Client: The target is an SCP2 sterol-binding domain-containing protein from Actinomycetota.

Target sequence: MTDATAEFFDALSQSGHEPLLEKAKGTVSFELTNGTRVECWLVTLENGDVNVSRKNAKADCTVRVNKDLFEAIAAGQANAMAAFLRGEVAIDGDMELMALFQRVFPGPPTKRPRRQNGGSVGRSS

Starting minibinder: SYLSEAEVFRYIMESKEDRNYEKYIKIFKKALENSKGGELSDVVKEIIEQFIEEAEKIIEEEQ

Structure prediction before any mutation:
């Protein structure tokens, strides 16, 4: 399969249960733009159980982003929070649900120990 | 801390329109300091830290 979007959602669906998402309940619709075409992926979350479908349906949270940017985020080549803040990702609806979901993307900002960061904490950091 | 988890998500959404990232960074850094009693979950703290890091990068790019 050469479609990185499909590979991401297939992998997510095959896991069936994602411990990172146990607090998330609801639906997230991804509307991925590719030129004049829009691809829709619907993710249903309950107690860490994940179901993915190709339905174009109303959701608790709708995420609109270019397909190539989505694939970069899924590959860890771009950061989801950064893209959102720059206006490259539009989110409509339940922001908390998307904030919880984005934790499954492979490029987390905290690759260092989470306990103590040894004095690099300050106003400018 | 007096910042609720619902307010965190609301402030993240507002920051896009407001574009005053320094304001939200200050609010969130104070909330992290004040939450050593556990008012904010580890998940929400992680989201705040992501926001601060990426928002600071945007500010630096614009300097």
């Amino acid at each position: 399969m050469t479609d990185a979007t499909a590979e991401f959602f297939d992998a997510l669906s095959q896991s069936g249960h994602e411990p990172l998402l146990e607090k998330a309940k609801g639906t997230v619709s991804f509307e991925l733009t590719n030129g004049t075409r829009v691809e829709c992926w619907l993710v249903t979350l309950e107690n860490g159980d994940v179901n993915v479908s190709r339905k174009n349906a109303k959701a608790d949270c709708t995420v609109r982003v270019n397909k190539d940017l989505f694939e970069a985020i899924a590959a860890g080549q771009a950061n989801a929070m950064a893209a959102f803040l720059r206006g490259e990702v539009a989110i409509d609806g339940d922001m908390e649900l998307m904030a919880l979901f984005q934790r499954v993307f492979p490029g987390p900002p905290t690759k260092r120990p989470r306990r103590q960061n040894g004095g690099s904490v300050g106003r400018s950091s | 801390s007096y910042l609720s988890e619902a307010e965190v998500f609301r402030y993240i959404m507002e920051s896009k329109e407001d574009r005053n990232y320094e304001k939200y960074i200050k609010i969130f850094k104070k909330a992290l300091e004040n939450s050593k009693g556990g008012e904010l979950s580890d998940v929400v703290k992680e989201i705040i830290e992501q926001f601060i890091e990426e928002a600071e990068k945007i500010i630096e790019e614009e300097q």

Consultant: Every structure and binding effect we discuss is predicted by computation, not measured.

Client: The first trial pairs K16I with E61W. Binder Lys16 rests against target Phe84, and binder Glu61 forms a salt bridge with target Arg86. Give me a call: keep, cut, or indifferent?

Consultant: Indifferent; predicted binding is flat, so the starting design remains our reference, the best so far. Ile16 touches target Phe84 and Leu85, while Trp61 finds no lasting partner. The added hydrophobic contact may offset the lost bridge, or neither may matter much.

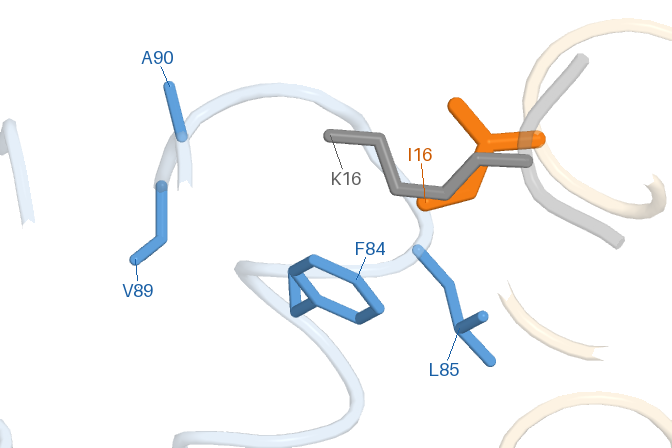
K16I beside target Phe84 and Leu85, with the old side chain gray, the new one orange and target residues blue. Dashes in these pictures mark polar contacts in a single prediction; the discussion ignores those that don't recur across predictions.

Client: Binder Ile12 touches target Phe84, and binder Phe51 lies against target Met81 and Leu85. Before I put I12V with F51G on the order sheet, does the pair hurt binding?

Consultant: Yes, predicted binding suffers badly. There is no reliable docked arrangement to read contacts from. Both mutations remove hydrophobic bulk, and glycine may also destabilize the binder's third helix, but their effects can't be separated.

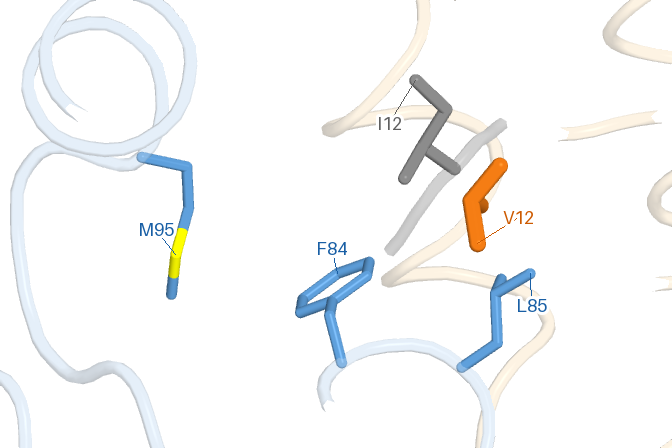
I12V with target Phe84, Leu85 and Met95.

Client: Binder Phe9 meets target Met95, Glu96 and Ala99; binder Glu54 meets target Asn79, Met81 and Ala82. Is binding impaired by F9W with E54A?

Consultant: Yes, severely impaired in the prediction. Trp9 loses target Glu96 and Ala54 loses target Asn79, although binder Ile12 picks up target Met81. The larger ring may fit poorly, or alanine may be too short; either could be responsible.

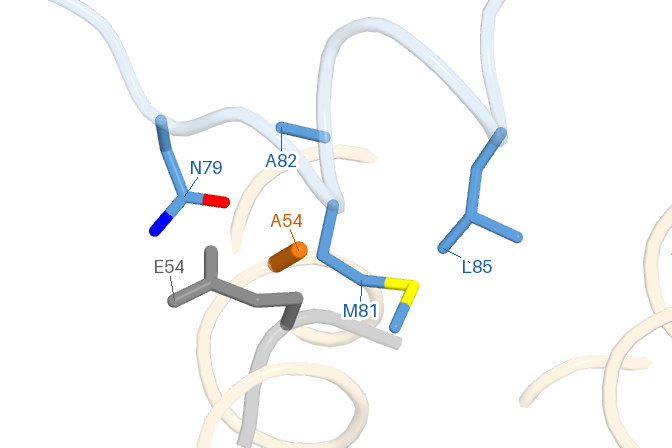
E54A with target Asn79, Met81 and Ala82.

Client: What's your call on I12H with Q50A? Binder Ile12 sits on target Phe84, while binder Gln50 hydrogen-bonds to target Gln102 and touches target Pro109.

Consultant: Cut; computed binding worsens greatly. His12 still meets target Phe84, but Ala50 touches only target Met81. The binder shifts, with its Phe9 leaving target Glu96 and Ala99 for Phe84. A more polar residue on a hydrophobic patch and a missing hydrogen bond are both plausible causes.

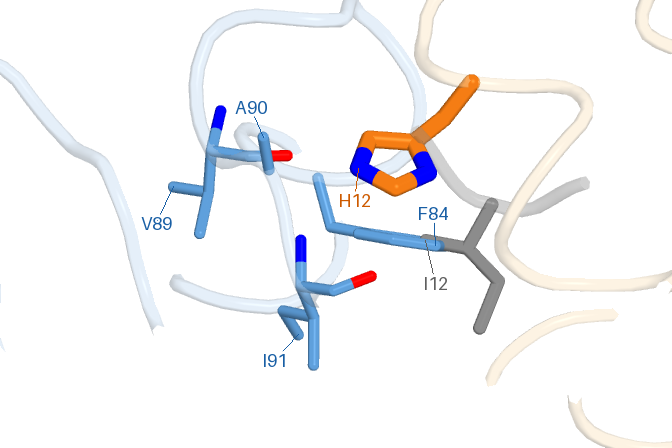
I12H near target Phe84 and Val89, with the old binder laid onto the new pose.

Client: Would ordering E54Q alone hurt binding? Binder Glu54 lies along target Asn79, Met81 and Ala82.

Consultant: No, it's predicted to be essentially neutral, and the reference stands. Gln54 keeps the same neighbors. Glutamine has glutamate's reach without its charge, so the charge seems dispensable here.

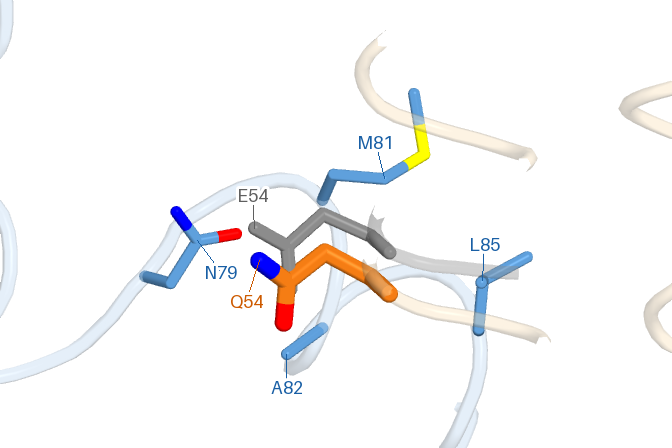
E54Q with target Asn79, Met81 and Ala82.

Client: Is binding impaired by K16R with R19K? Binder Lys16 touches target Phe84, and binder Arg19, in a loop, has no consistent contact.

Consultant: Not at all; predicted binding is enhanced, and this becomes the reference. Arg16 hydrogen-bonds to the backbone of target Phe84 and lies against both Phe84 and Leu85. Lys19 only grazes target Leu85, while binder Glu54 gains a hydrogen bond to target Asn79. Arginine can cover a hydrophobic surface while donating to backbone oxygens, which may help, though this trial alone can't divide the credit.

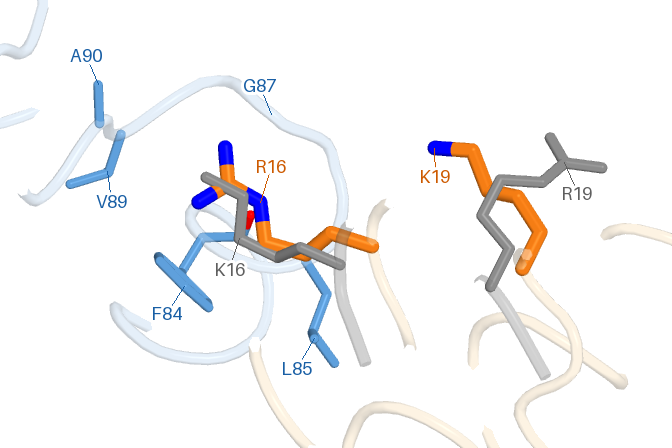
K16R and R19K with target Phe84, Leu85 and Val89.

Client: Now R16K, leaving Lys19 in place. Binder Arg16 has that backbone bond to target Phe84 and contact with Phe84 and Leu85. Keep, cut, or indifferent?

Consultant: Cut; predicted binding falls steeply. Lys16 makes the same local contacts, yet the binder moves. Its Val43 loses target Leu100, its Ile47 loses target Ala99, and its Gln50 loses the bond to target Gln102. Arg16 therefore appears important to the previous gain. Its broad, flat tip may steady the orientation, though the local contacts don't explain the difference.

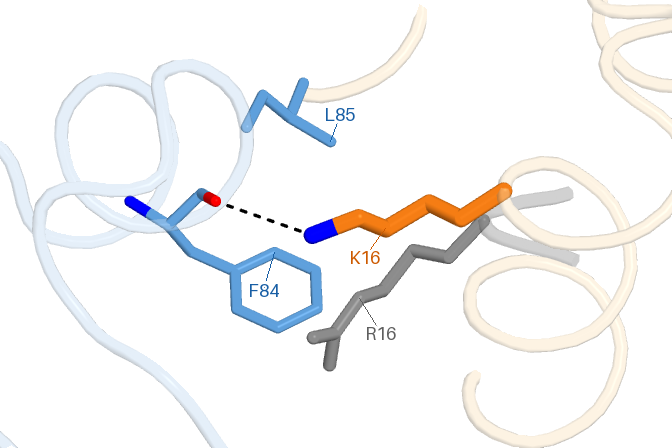
R16K with target Phe84 and Leu85, the old binder laid onto the new pose.

Client: In this reference, binder Glu54 hydrogen-bonds to target Asn79 besides touching Asn79, Met81 and Ala82. If I order E54Q here, does binding suffer?

Consultant: No, the modelled effect is essentially neutral, so Glu54 stays. Gln54 keeps those neighbors but drops the hydrogen bond, while binder Arg16 gains one to the backbone of target Val89. The bond to target Asn79 seems expendable, or is compensated.

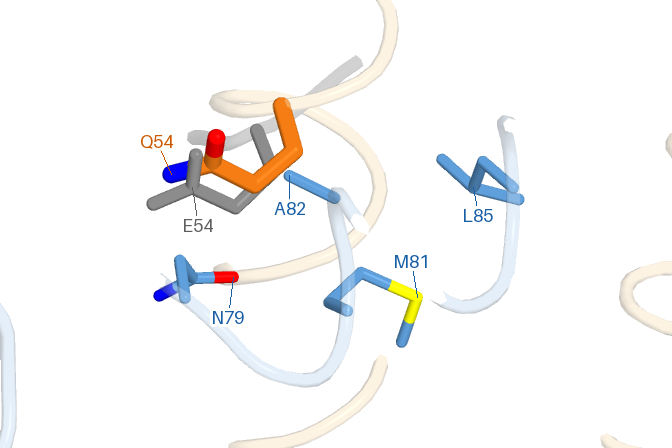
E54Q beside target Asn79, Met81 and Ala82.

Client: Binder Ser41 sits in a loop without any regular target contact. Does S41K impair binding?

Consultant: Not at all; it's predicted to enhance binding, and joins Arg16 and Lys19 in the reference. Lys41 lies against target Glu96 and forms a salt bridge with it. A long, positive side chain probably reaches an acidic partner that serine could not.

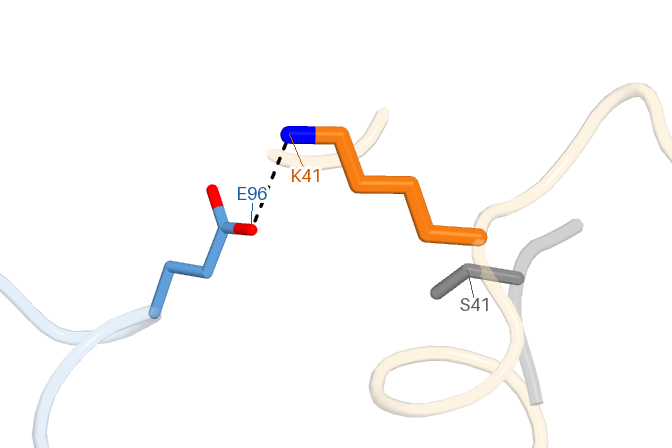
S41K with target Glu96.

Client: Give me a call on M13R with I47F. Binder Met13 touches target Phe84, and binder Ile47 touches target Ala99 and Gln102.

Consultant: Cut; predicted binding worsens. Arg13 leaves target Phe84 for Met95 and hydrogen-bonds to the target backbone at Ile91 and Gly93. Phe47 adds target Met81 and Met95, while binder Glu5 loses touch with target Glu96. Uncovering Phe84, burying a charge or crowding the interface could each outweigh the new contacts.

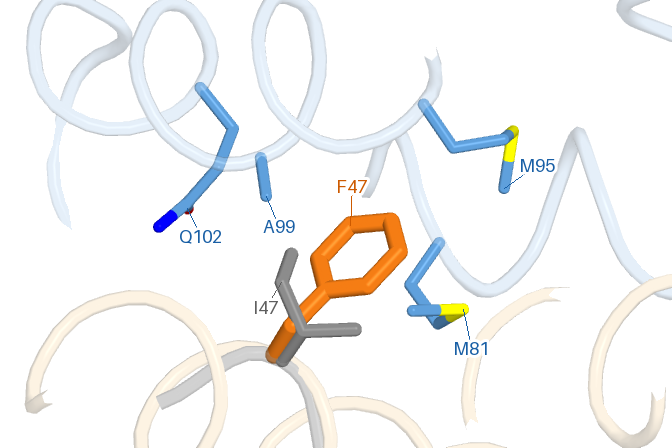
I47F with target Met81, Met95, Ala99 and Gln102, the old binder laid onto the new pose.

Client: Binder Glu5 lies against target Glu96, negative beside negative. Before E5R goes on the order sheet, does it hurt binding?

Consultant: Yes, binding is expected to suffer. Arg5 forms a salt bridge with target Glu96, but binder Lys41 loses its own, and binder Val43 loses target Arg103. The two positive residues probably compete for the same partner, so the apparent repair merely displaces a useful interaction.

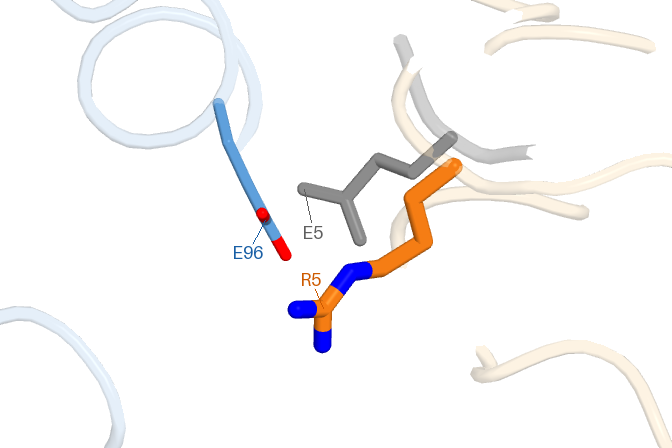
E5R with target Glu96.

Client: Is binding impaired by V43R? Binder Val43 nestles against target Ala99, Leu100 and Arg103.

Consultant: Yes, heavily impaired in the model. Arg43 only skims target Gln102 and Arg103, and the binder repositions, its Phe9 leaving target Met95 for Gln102. A long, positive side chain likely fits badly in a compact, largely hydrophobic site bordered by the target's own arginine.

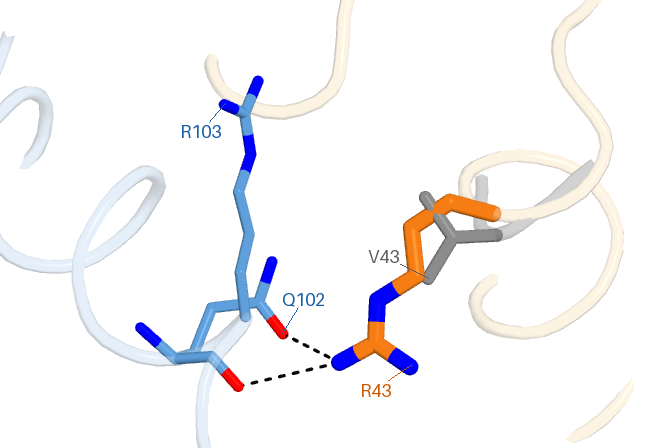
V43R with target Gln102 and Arg103, the old binder laid onto the new pose.

Client: Binder Lys41 touches target Glu96 and makes a salt bridge to it. Keep, cut, or indifferent on K41R?

Consultant: Cut; computed binding worsens. Arg41 abandons target Glu96 and settles against the target's Lys23, another positive charge. Binder Phe9 also loses target Met95, and binder Val43 loses target Ala99. Charge alone seems insufficient; lysine's slimmer shape may suit the bridge better.

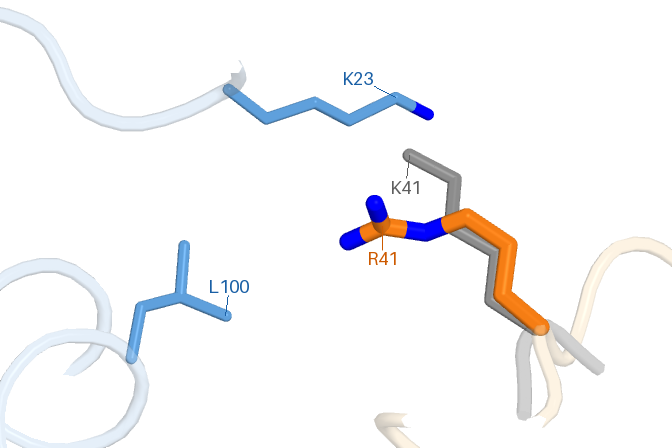
K41R with target Lys23 and Leu100, the old binder laid onto the new pose.

Client: Would ordering V43I hurt binding? Binder Val43 contacts target Ala99, Leu100 and Arg103.

Consultant: No, it's essentially neutral in the prediction, so Val43 stays. Ile43 meets the same residues. The site apparently accepts a slightly larger branched hydrophobic side chain without rewarding it.

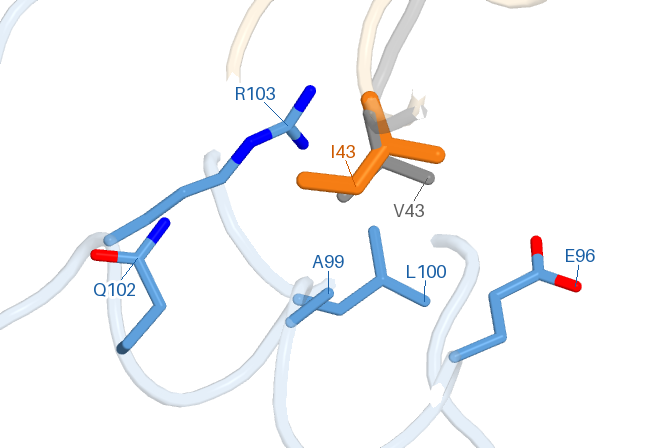
V43I with target Ala99, Leu100 and Arg103.

Client: Binder Glu5 presses against the like-charged target Glu96, and binder Phe51 covers target Met81 and Leu85. Is binding impaired by E5D with F51Y?

Consultant: No, predicted binding is preserved, and the reference is unchanged. Asp5 no longer rests on target Glu96, though their charges remain close. Tyr51 keeps target Met81 and Leu85. Retaining the charge at one position and the aromatic ring at the other probably leaves the fit intact.

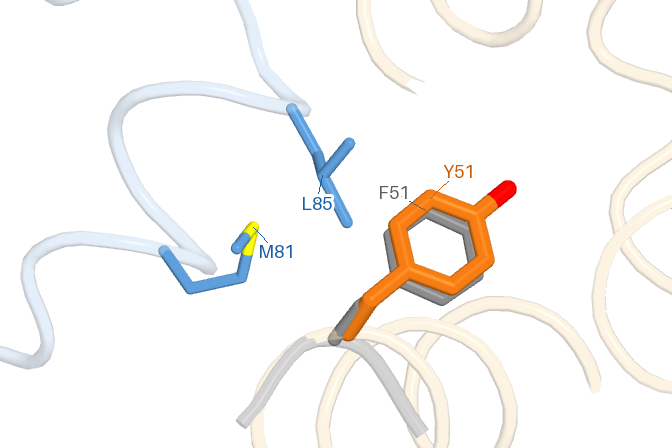
F51Y with target Met81 and Leu85.

Client: And your call on Q50R with F51S? Binder Gln50 touches target Met81 and hydrogen-bonds to target Gln102; binder Phe51 sits on target Met81 and Leu85.

Consultant: Cut; predicted binding drops sharply. Arg50 retains target Met81 but loses the hydrogen bond, and Ser51 hardly reaches target Met81 and Leu85. Losing the ring is a plausible cause, consistent with the glycine and tyrosine trials, but position 51 never changes alone, and Q50R may contribute.

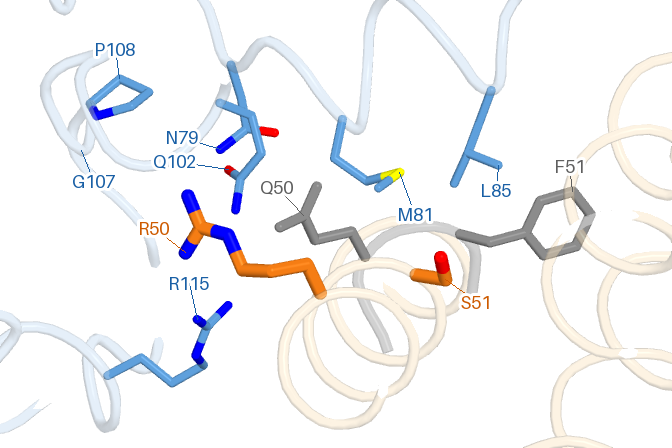
Q50R and F51S with target Met81, Leu85 and Gln102.

Client: Which design comes out best overall?

Consultant: The one carrying K16R, R19K and S41K. It is predicted to bind better than the starting design, with a confidently modelled interface.

Final sequence: SYLSEAEVFRYIMESREDKNYEKYIKIFKKALENSKGGELKDVVKEIIEQFIEEAEKIIEEEQ

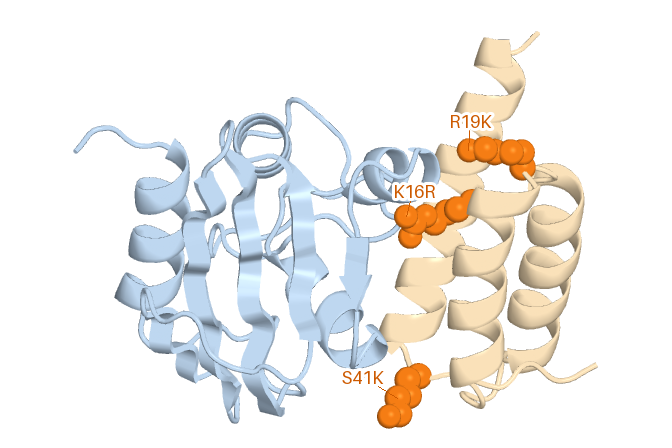
The whole final complex, with the target pale blue, the binder pale orange and side chains that differ from the start as orange spheres.

Client: What does this target want from a binder?

Consultant: The predictions favor hydrophobic coverage with well-placed polar contacts around it. Binder Phe9 covers target Met95 and Ala99, binder Ile12 and Met13 cover target Phe84, and binder Ile47 meets target Ala99. Position 51 appears to want an aromatic ring over target Met81 and Leu85, and position 43 valine or isoleucine beside target Leu100.

The clearest polar preferences are binder Arg16, bonding to the target backbone at Phe84 and Val89, and binder Lys41, paired with target Glu96. Binder Glu46 bridges to target Arg103, though no trial tests it. Binder Gln50 bonds to target Gln102, and position 54 accepts glutamate or glutamine.

The predictions argue against interchanging lysine and arginine at 16 or 41, placing arginine at 43, or adding a rival for target Glu96 at 5. Less certainly, since the evidence comes from paired mutations, they discourage shrinking 12, 50, 51 or 54, enlarging 9 or 47, and putting polar residues at 12 or 13.